# Nanobody replacements against a WYL domain-containing protein

A methionine on a helix of the target meets a phenylalanine, a valine and a tyrosine of the starting binder. The target is a WYL domain-containing protein from Sphingomonadaceae, and the binder is a 126-residue nanobody. Every structure and binding outcome here is computed rather than measured.

Target sequence: MDDTRLKLMEAIARKRLVTAHYNGQVLTLAPHLLFERRGDLFISALNLNKSWRSDEDPRLGHFKLDGLASIELSEEEFDPLPGFEPAPPREEDTPLLAV

Starting binder sequence: QVQLVESGGGLVQAGDSLRLSCAASGRTLDTGINGWFRQALGKEREFVAVIIASLSATYYTDSVKGRFTISRDNAKNTVYLQMNSLKPEDTAVYYCARLGFVYDPDSGRLVYQDYWGQGTQVTVSS

Here is the predicted structure of the unmutated complex.
Amino acid sequence: MDDTRLKLMEAIARKRLVTAHYNGQVLTLAPHLLFERRGDLFISALNLNKSWRSDEDPRLGHFKLDGLASIELSEEEFDPLPGFEPAPPREEDTPLLAV
Amino acid sequence: QVQLVESGGGLVQAGDSLRLSCAASGRTLDTGINGWFRQALGKEREFVAVIIASLSATYYTDSVKGRFTISRDNAKNTVYLQMNSLKPEDTAVYYCARLGFVYDPDSGRLVYQDYWGQGTQVTVSS
């Protein structure tokens, strides 16, 4: 849906958290990068629902936009992960927008 | 170095049409995300319409679907927003923007850079 995709672009541009439905769960995401792969849109995002061990650095997950539903912007902002580089996961991916 | 210059705003009656133009000077802006935002008095800035040339894709916020059309003329390095069937709630300052990665021919690399226009007022009276 166009509105869903615009909300994600806005969240990246303004460093805002989003909530989304994914695989029957509601996730809170900090979207860092929008990229394109063979005509499909993806985000690299931190999943705030995920727990990390004390000796483990948080990592970005990759989410296909078609798999995300009911996206809503939060009023809460986020700081990008330390060491974040705006490079997509694969060489053939095209980066579009980043924090 | 890129500069974005909006034109085409003004005062119109409900039901009228306007066409906004966003001319880019400097290098061609055929990568990344070109879009129009608006900010009404007392509200947050919002996306109105976006074009992603690499995907041949356009996206619109729900309140303008079917009334507004974003388009790009590559030869003129210009992005347009055709606004039909204008309503008083469309009253806002409209900003064009070019967001994200741009090809820098001098370095041969993609660089991340956002560009914003100065804004153009659109006022729709009843």

Numbering runs sequentially along each chain and follows no antibody scheme. The methionine, target M9, lies beside target L6 and faces the binder's framework and CDR2. Binder CDR3 lies against the target strand from P95 to A98.

## Y59E

Binder Y59, in CDR2, rests against target D2, R5, L6 and M9. The predicted interaction between the target and the Y59E variant is essentially unaffected.

The glutamate touches only target R5, forming a salt bridge, while binder I33 picks up target M9. The charge pair may offset the lost aromatic packing. The starting sequence remains the best design so far.

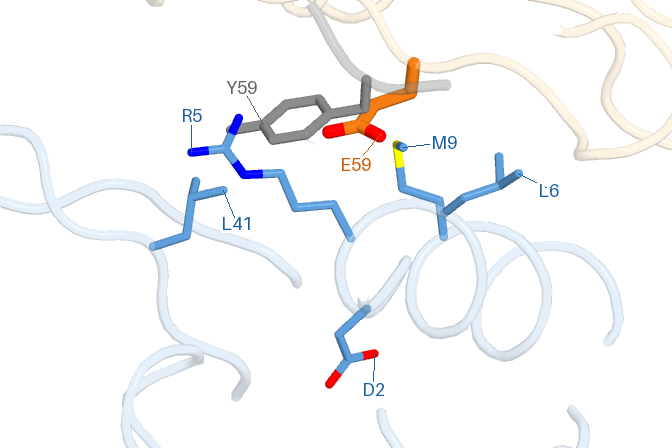
Y59E with target D2, R5, L6, M9 and L41, showing the old side chain in gray, the new one in orange and target residues in blue. The close-ups each come from a single predicted structure, whose polar contacts are dashed; some don't hold up in repeat predictions, and the text doesn't count them.

## T31S and S56G

Neither binder T31 in CDR1 nor S56 in CDR2 has a steady target contact. With T31S and S56G, the binder is expected to bind more tightly.

The new residues make no steady contact either, but binder I52 and Y59 now reach target L41, and binder F101 forms a backbone-to-backbone hydrogen bond with target L96. Smaller side chains may let the loops settle, though neither replacement can be credited alone. Both carry forward.

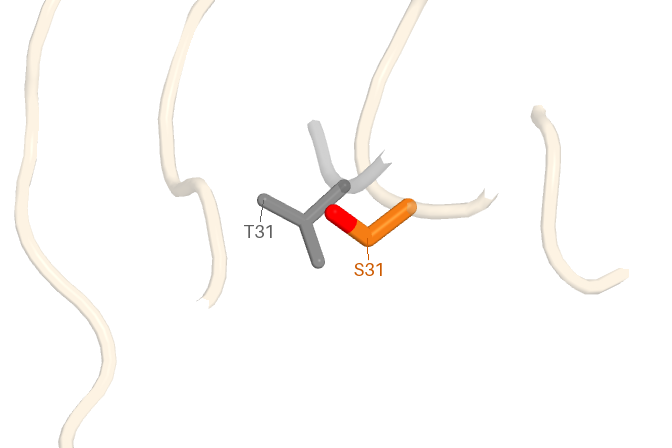
T31S, with no target residue near enough to draw.

## F101I

Binder F101, in CDR3, covers target P86 and P95 through A98, and hydrogen-bonds to L96 through the backbone. Once F101I is made, the binder is predicted to grip the target far more loosely than the best design so far does.

No reliable pose emerges. Isoleucine is also hydrophobic, but its branched shape probably cannot cover this patch as the flat ring does. F101 stays.

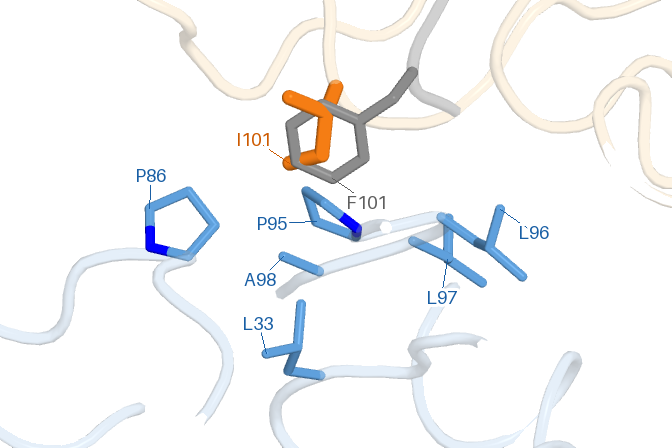
F101I with target L33, P86 and P95 through A98.

## L99I and Y112L

In CDR3, binder L99 grazes target L96 and L97, while binder Y112 lies against target L97 and A98 and hydrogen-bonds to the A98 backbone. In the L99I and Y112L variant, predicted target binding is greatly diminished.

Its placement is too uncertain to read contacts from. Losing the tyrosine's broad ring is a plausible cause, but the altered branching at 99 could contribute. Neither is kept.

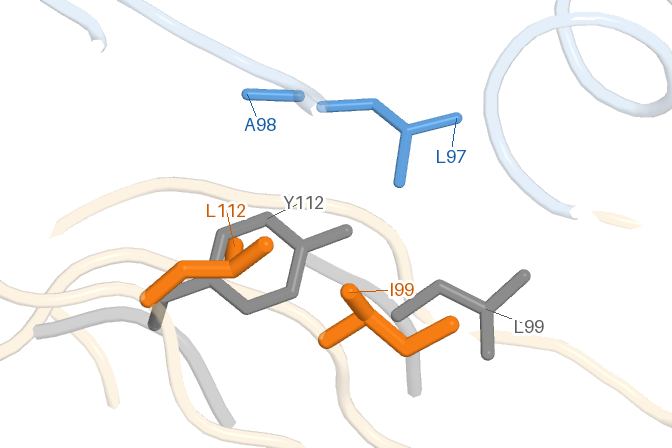
L99I and Y112L with target L97 and A98.

## S54Q

Binder S54, in CDR2, has no lasting contact with the target. With the best design so far as the baseline, S54Q lowers predicted affinity.

The variant has no dependable pose, so contacts do not explain the loss. Serine is retained.

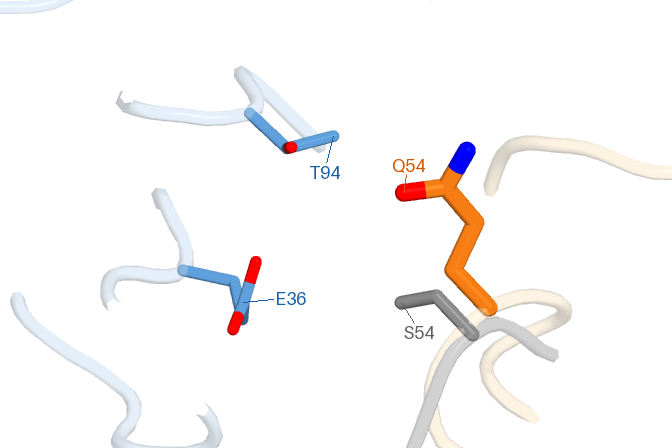
S54Q with target E36 and T94.

## L55V and Y59V

In CDR2, binder L55 touches target E36, G39 and L41, and binder Y59 spans target D3, R5, L6, M9 and L41. Binding-wise, the L55V and Y59V variant is predicted to be severely impaired.

The complex cannot be modelled with confidence. Two short valines may give up packing without adding anything like the salt bridge of E59, though their separate effects are unknown. Both are dropped.

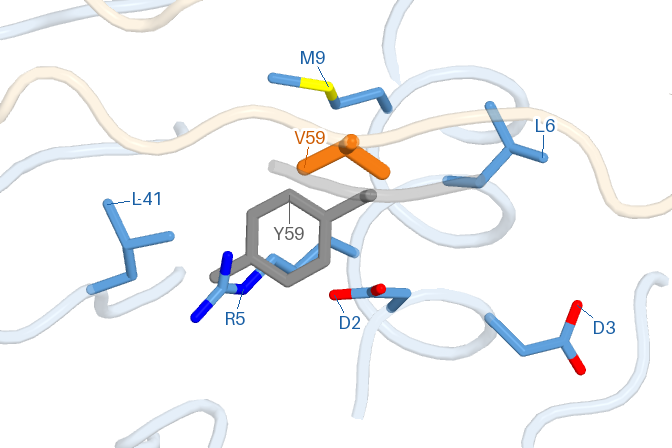
Y59V with target D2, D3, R5, L6, M9 and L41.

## G100W

Binder G100, in CDR3, only brushes target L96 and L97. The predicted interaction between the target and the G100W variant suffers badly.

No trustworthy arrangement results. There may be little room for a side chain beside the target strand, or the loop may need glycine's backbone freedom. Glycine stays.

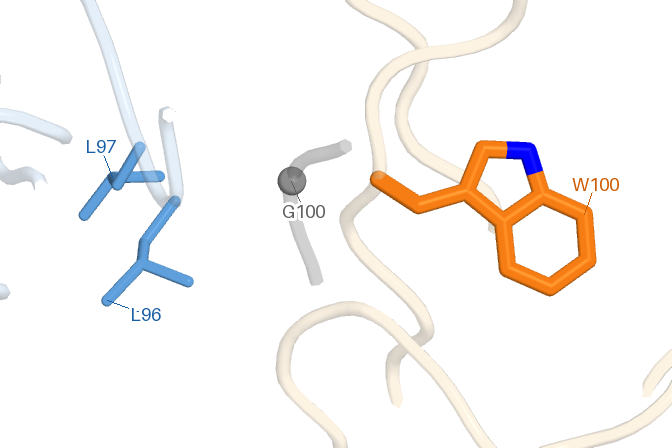
G100W with target L96 and L97.

## D30E

Binder D30, in CDR1, makes no steady target contact. With D30E, the binder is expected to bind more tightly.

E30 also lacks a partner. Elsewhere, binder S31 gains a hydrogen bond to the target P95 backbone, and binder L99 settles against target L97. Binder I33 leaves target L96, and binder F101 and Y112 lose their hydrogen bonds to the strand. This mixed exchange suggests a loop shift without clearly explaining the gain. D30E carries forward.

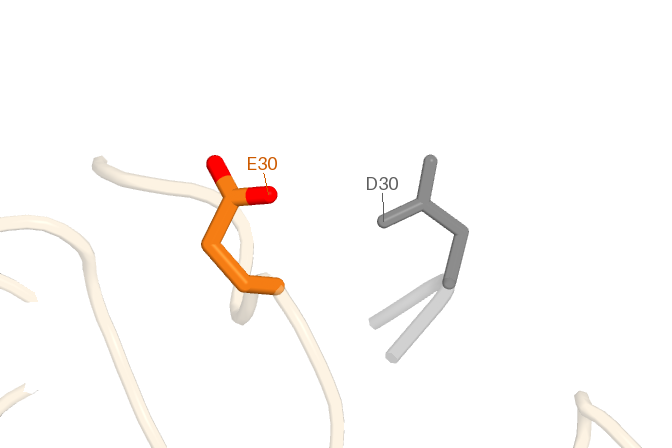
D30E, with the old binder laid onto the new pose and no target residue close enough to draw.

## L110M

Binder L110, in CDR3, leans on target P95. Once L110M is made, the binder is predicted to grip about as tightly as the best design so far does.

The methionine holds no steady contact, which suggests that the leucine's contact contributes little. The replacement is not adopted.

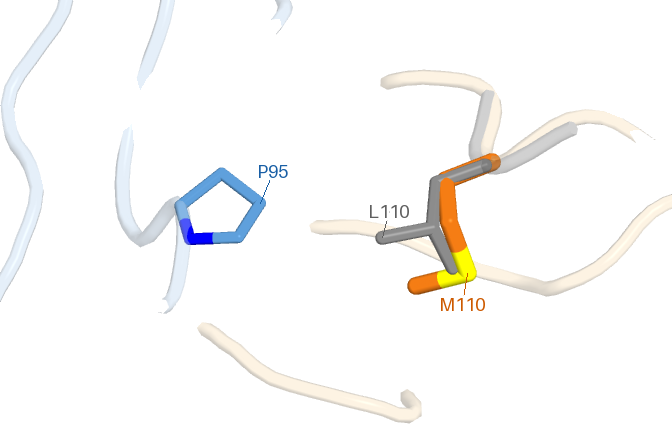
L110M with target P95.

## V50G

Binder V50, in CDR2, sits against target L6 and M9. In the V50G variant, computed target binding is sharply diminished.

The pose is unresolved. Removing the side chain probably leaves a gap against the hydrophobic helix face, and may also loosen the binder's own strand. V50 stays.

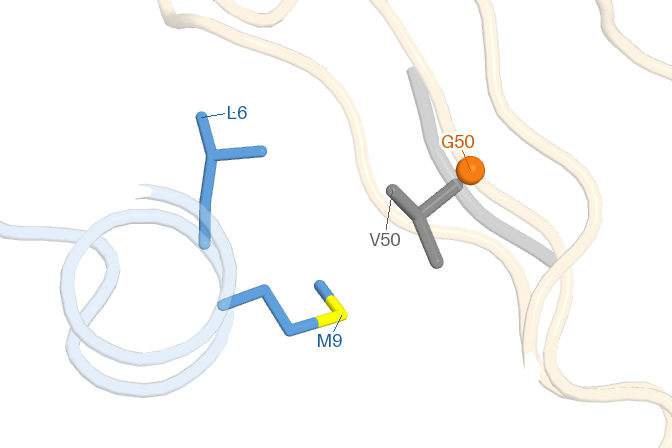
V50G with target L6 and M9.

## G100V

Binder G100 now makes only glancing contact with target L96. Relative to the best design so far, G100V lowers predicted affinity.

Valine finds no steady partner. Binder I33 regains target L96, but binder S31 loses its hydrogen bond to target P95. As with tryptophan, a side chain here may disturb how the loops lie along the strand. G100V is set aside.

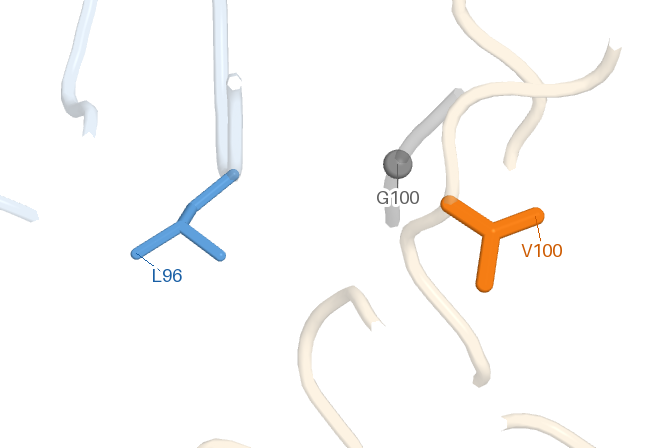
G100V with target L96.

## D114E

Binder D114, in CDR3, has no persistent target contact. Binding-wise, the D114E variant is predicted to be improved.

Glutamate keeps the charge and adds a methylene group, yet makes no steady contact, and no contacts change elsewhere. The interface does not explain the gain. D114E joins the best design so far.

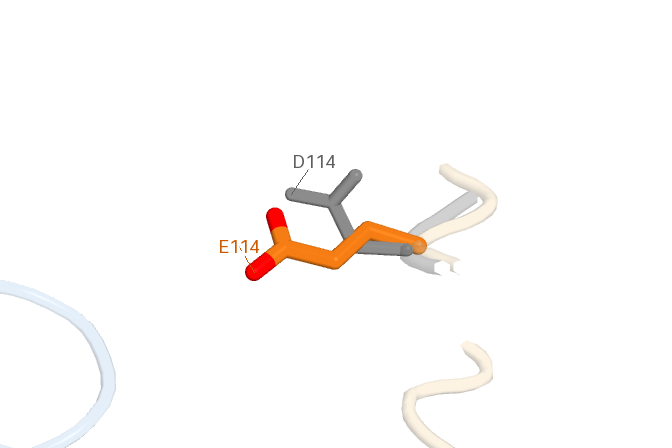
D114E, with no target residue within drawing range.

## Y112N

Binder Y112 now lies against target P86, L97 and A98. The modelled interaction between the target and the Y112N variant suffers.

Asparagine touches target A98 and hydrogen-bonds to its backbone, but misses P86 and L97. Among other shifts, binder Y60 and T61 gain hydrogen bonds to target D2 and D3, while binder E44 loses a salt bridge to target R14. A hydrogen bond at 112 apparently cannot substitute for the ring's packing. Y112 stays.

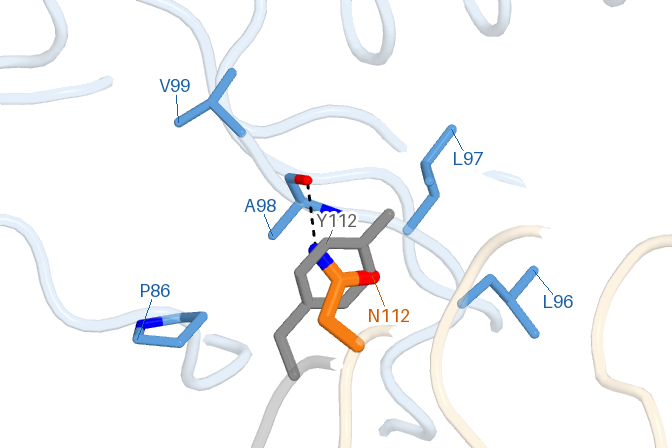
Y112N with target P86 and L96 through V99.

## I33L and G100S

Binder I33, in CDR1, contacts target L97, while binder G100 skims target L96. With I33L and G100S, the binder is expected to bind much less tightly.

L33 only grazes target L96, and S100 has no steady contact. Binder S31 and Y112 lose target P95 and A98, respectively. A new hydrogen bond from binder S54 to target E36 and a salt bridge from binder R109 to target E85 apparently fail to compensate. The result fits a preference for glycine at 100, but I33L may share responsibility. Neither carries forward.

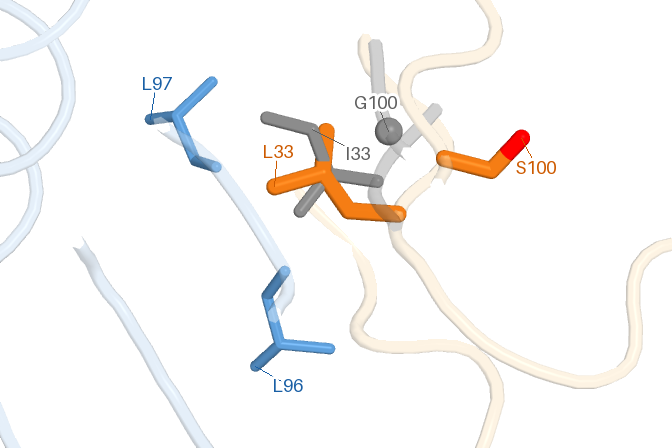
I33L and G100S with target L96 and L97.

## L55P

Binder L55 rests on target E36, G39 and L41. Once L55P is made, the predicted grip is about as tight as that of the best design so far.

Proline keeps only a faint contact with target E36, and binder T61 gains a hydrogen bond to target D3. Leucine's packing therefore seems replaceable, which hints that the earlier double-valine loss involves position 59 or something specific to valine. L55 is retained.

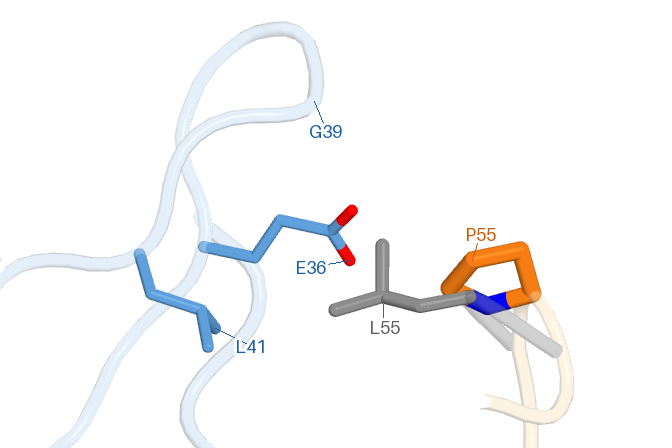
L55P with target E36, G39 and L41.

## S31M and F101W

Binder S31 hydrogen-bonds to the target P95 backbone, and binder F101 covers target P86, P95, L96 and L97. In the S31M and F101W variant, predicted target binding is greatly diminished.

M31 trades the hydrogen bond for packing against target T94 and P95. W101 additionally reaches target L33 and A98 and hydrogen-bonds to the P86 backbone. However, binder L55 loses target G39 and L41, and binder L110 loses target P95. The added bulk may unseat the binder, although neither replacement is isolated. Both are dropped.

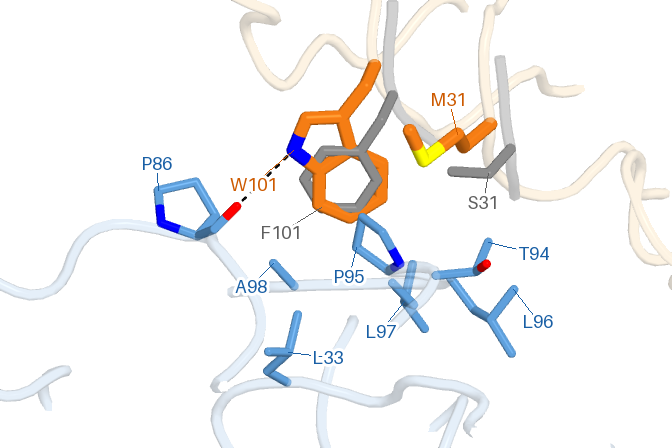
S31M and F101W with target L33, P86 and T94 through A98.

## Final design: D30E, T31S, S56G and D114E

The overall best sequence: QVQLVESGGGLVQAGDSLRLSCAASGRTLESGINGWFRQALGKEREFVAVIIASLGATYYTDSVKGRFTISRDNAKNTVYLQMNSLKPEDTAVYYCARLGFVYDPDSGRLVYQEYWGQGTQVTVSS

This design is predicted to bind far better than the start, with moderate confidence in its modelled interface. Of the replaced binder residues, only S31 steadily contacts the target.

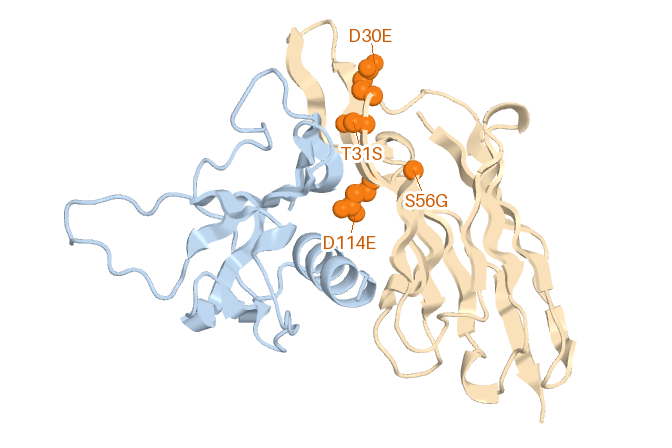
The whole final complex, with the target pale blue, the binder pale orange and the side chains that differ from the start as orange spheres.

## What this target wants from a binder

At the target helix, the predictions favor hydrophobic cover for L6 and M9, supplied by binder F47, V50 and Y59. Position 59 also tolerates a glutamate that pairs with target R5. Nearby, binder E44 forms salt bridges with target R14 and R16, and binder K65 with target D3, though no variant tests E44, F47 or K65.

Along target P86 and P95 through A98, they favor phenylalanine at binder 101, tyrosine at 112 and glycine at 100, with I33 and L99 against target L97. Binder positions 55 and 110 are more forgiving, accepting proline and methionine, respectively.

The predictions disfavor removing the side chain at binder 50, adding one at 100, placing glutamine at 54, or giving up the ring at 101 or 112. Extra contacts from bulkier residues do not guarantee tighter predicted binding. The favored changes here are small replacements at the margins that leave both hydrophobic patches covered.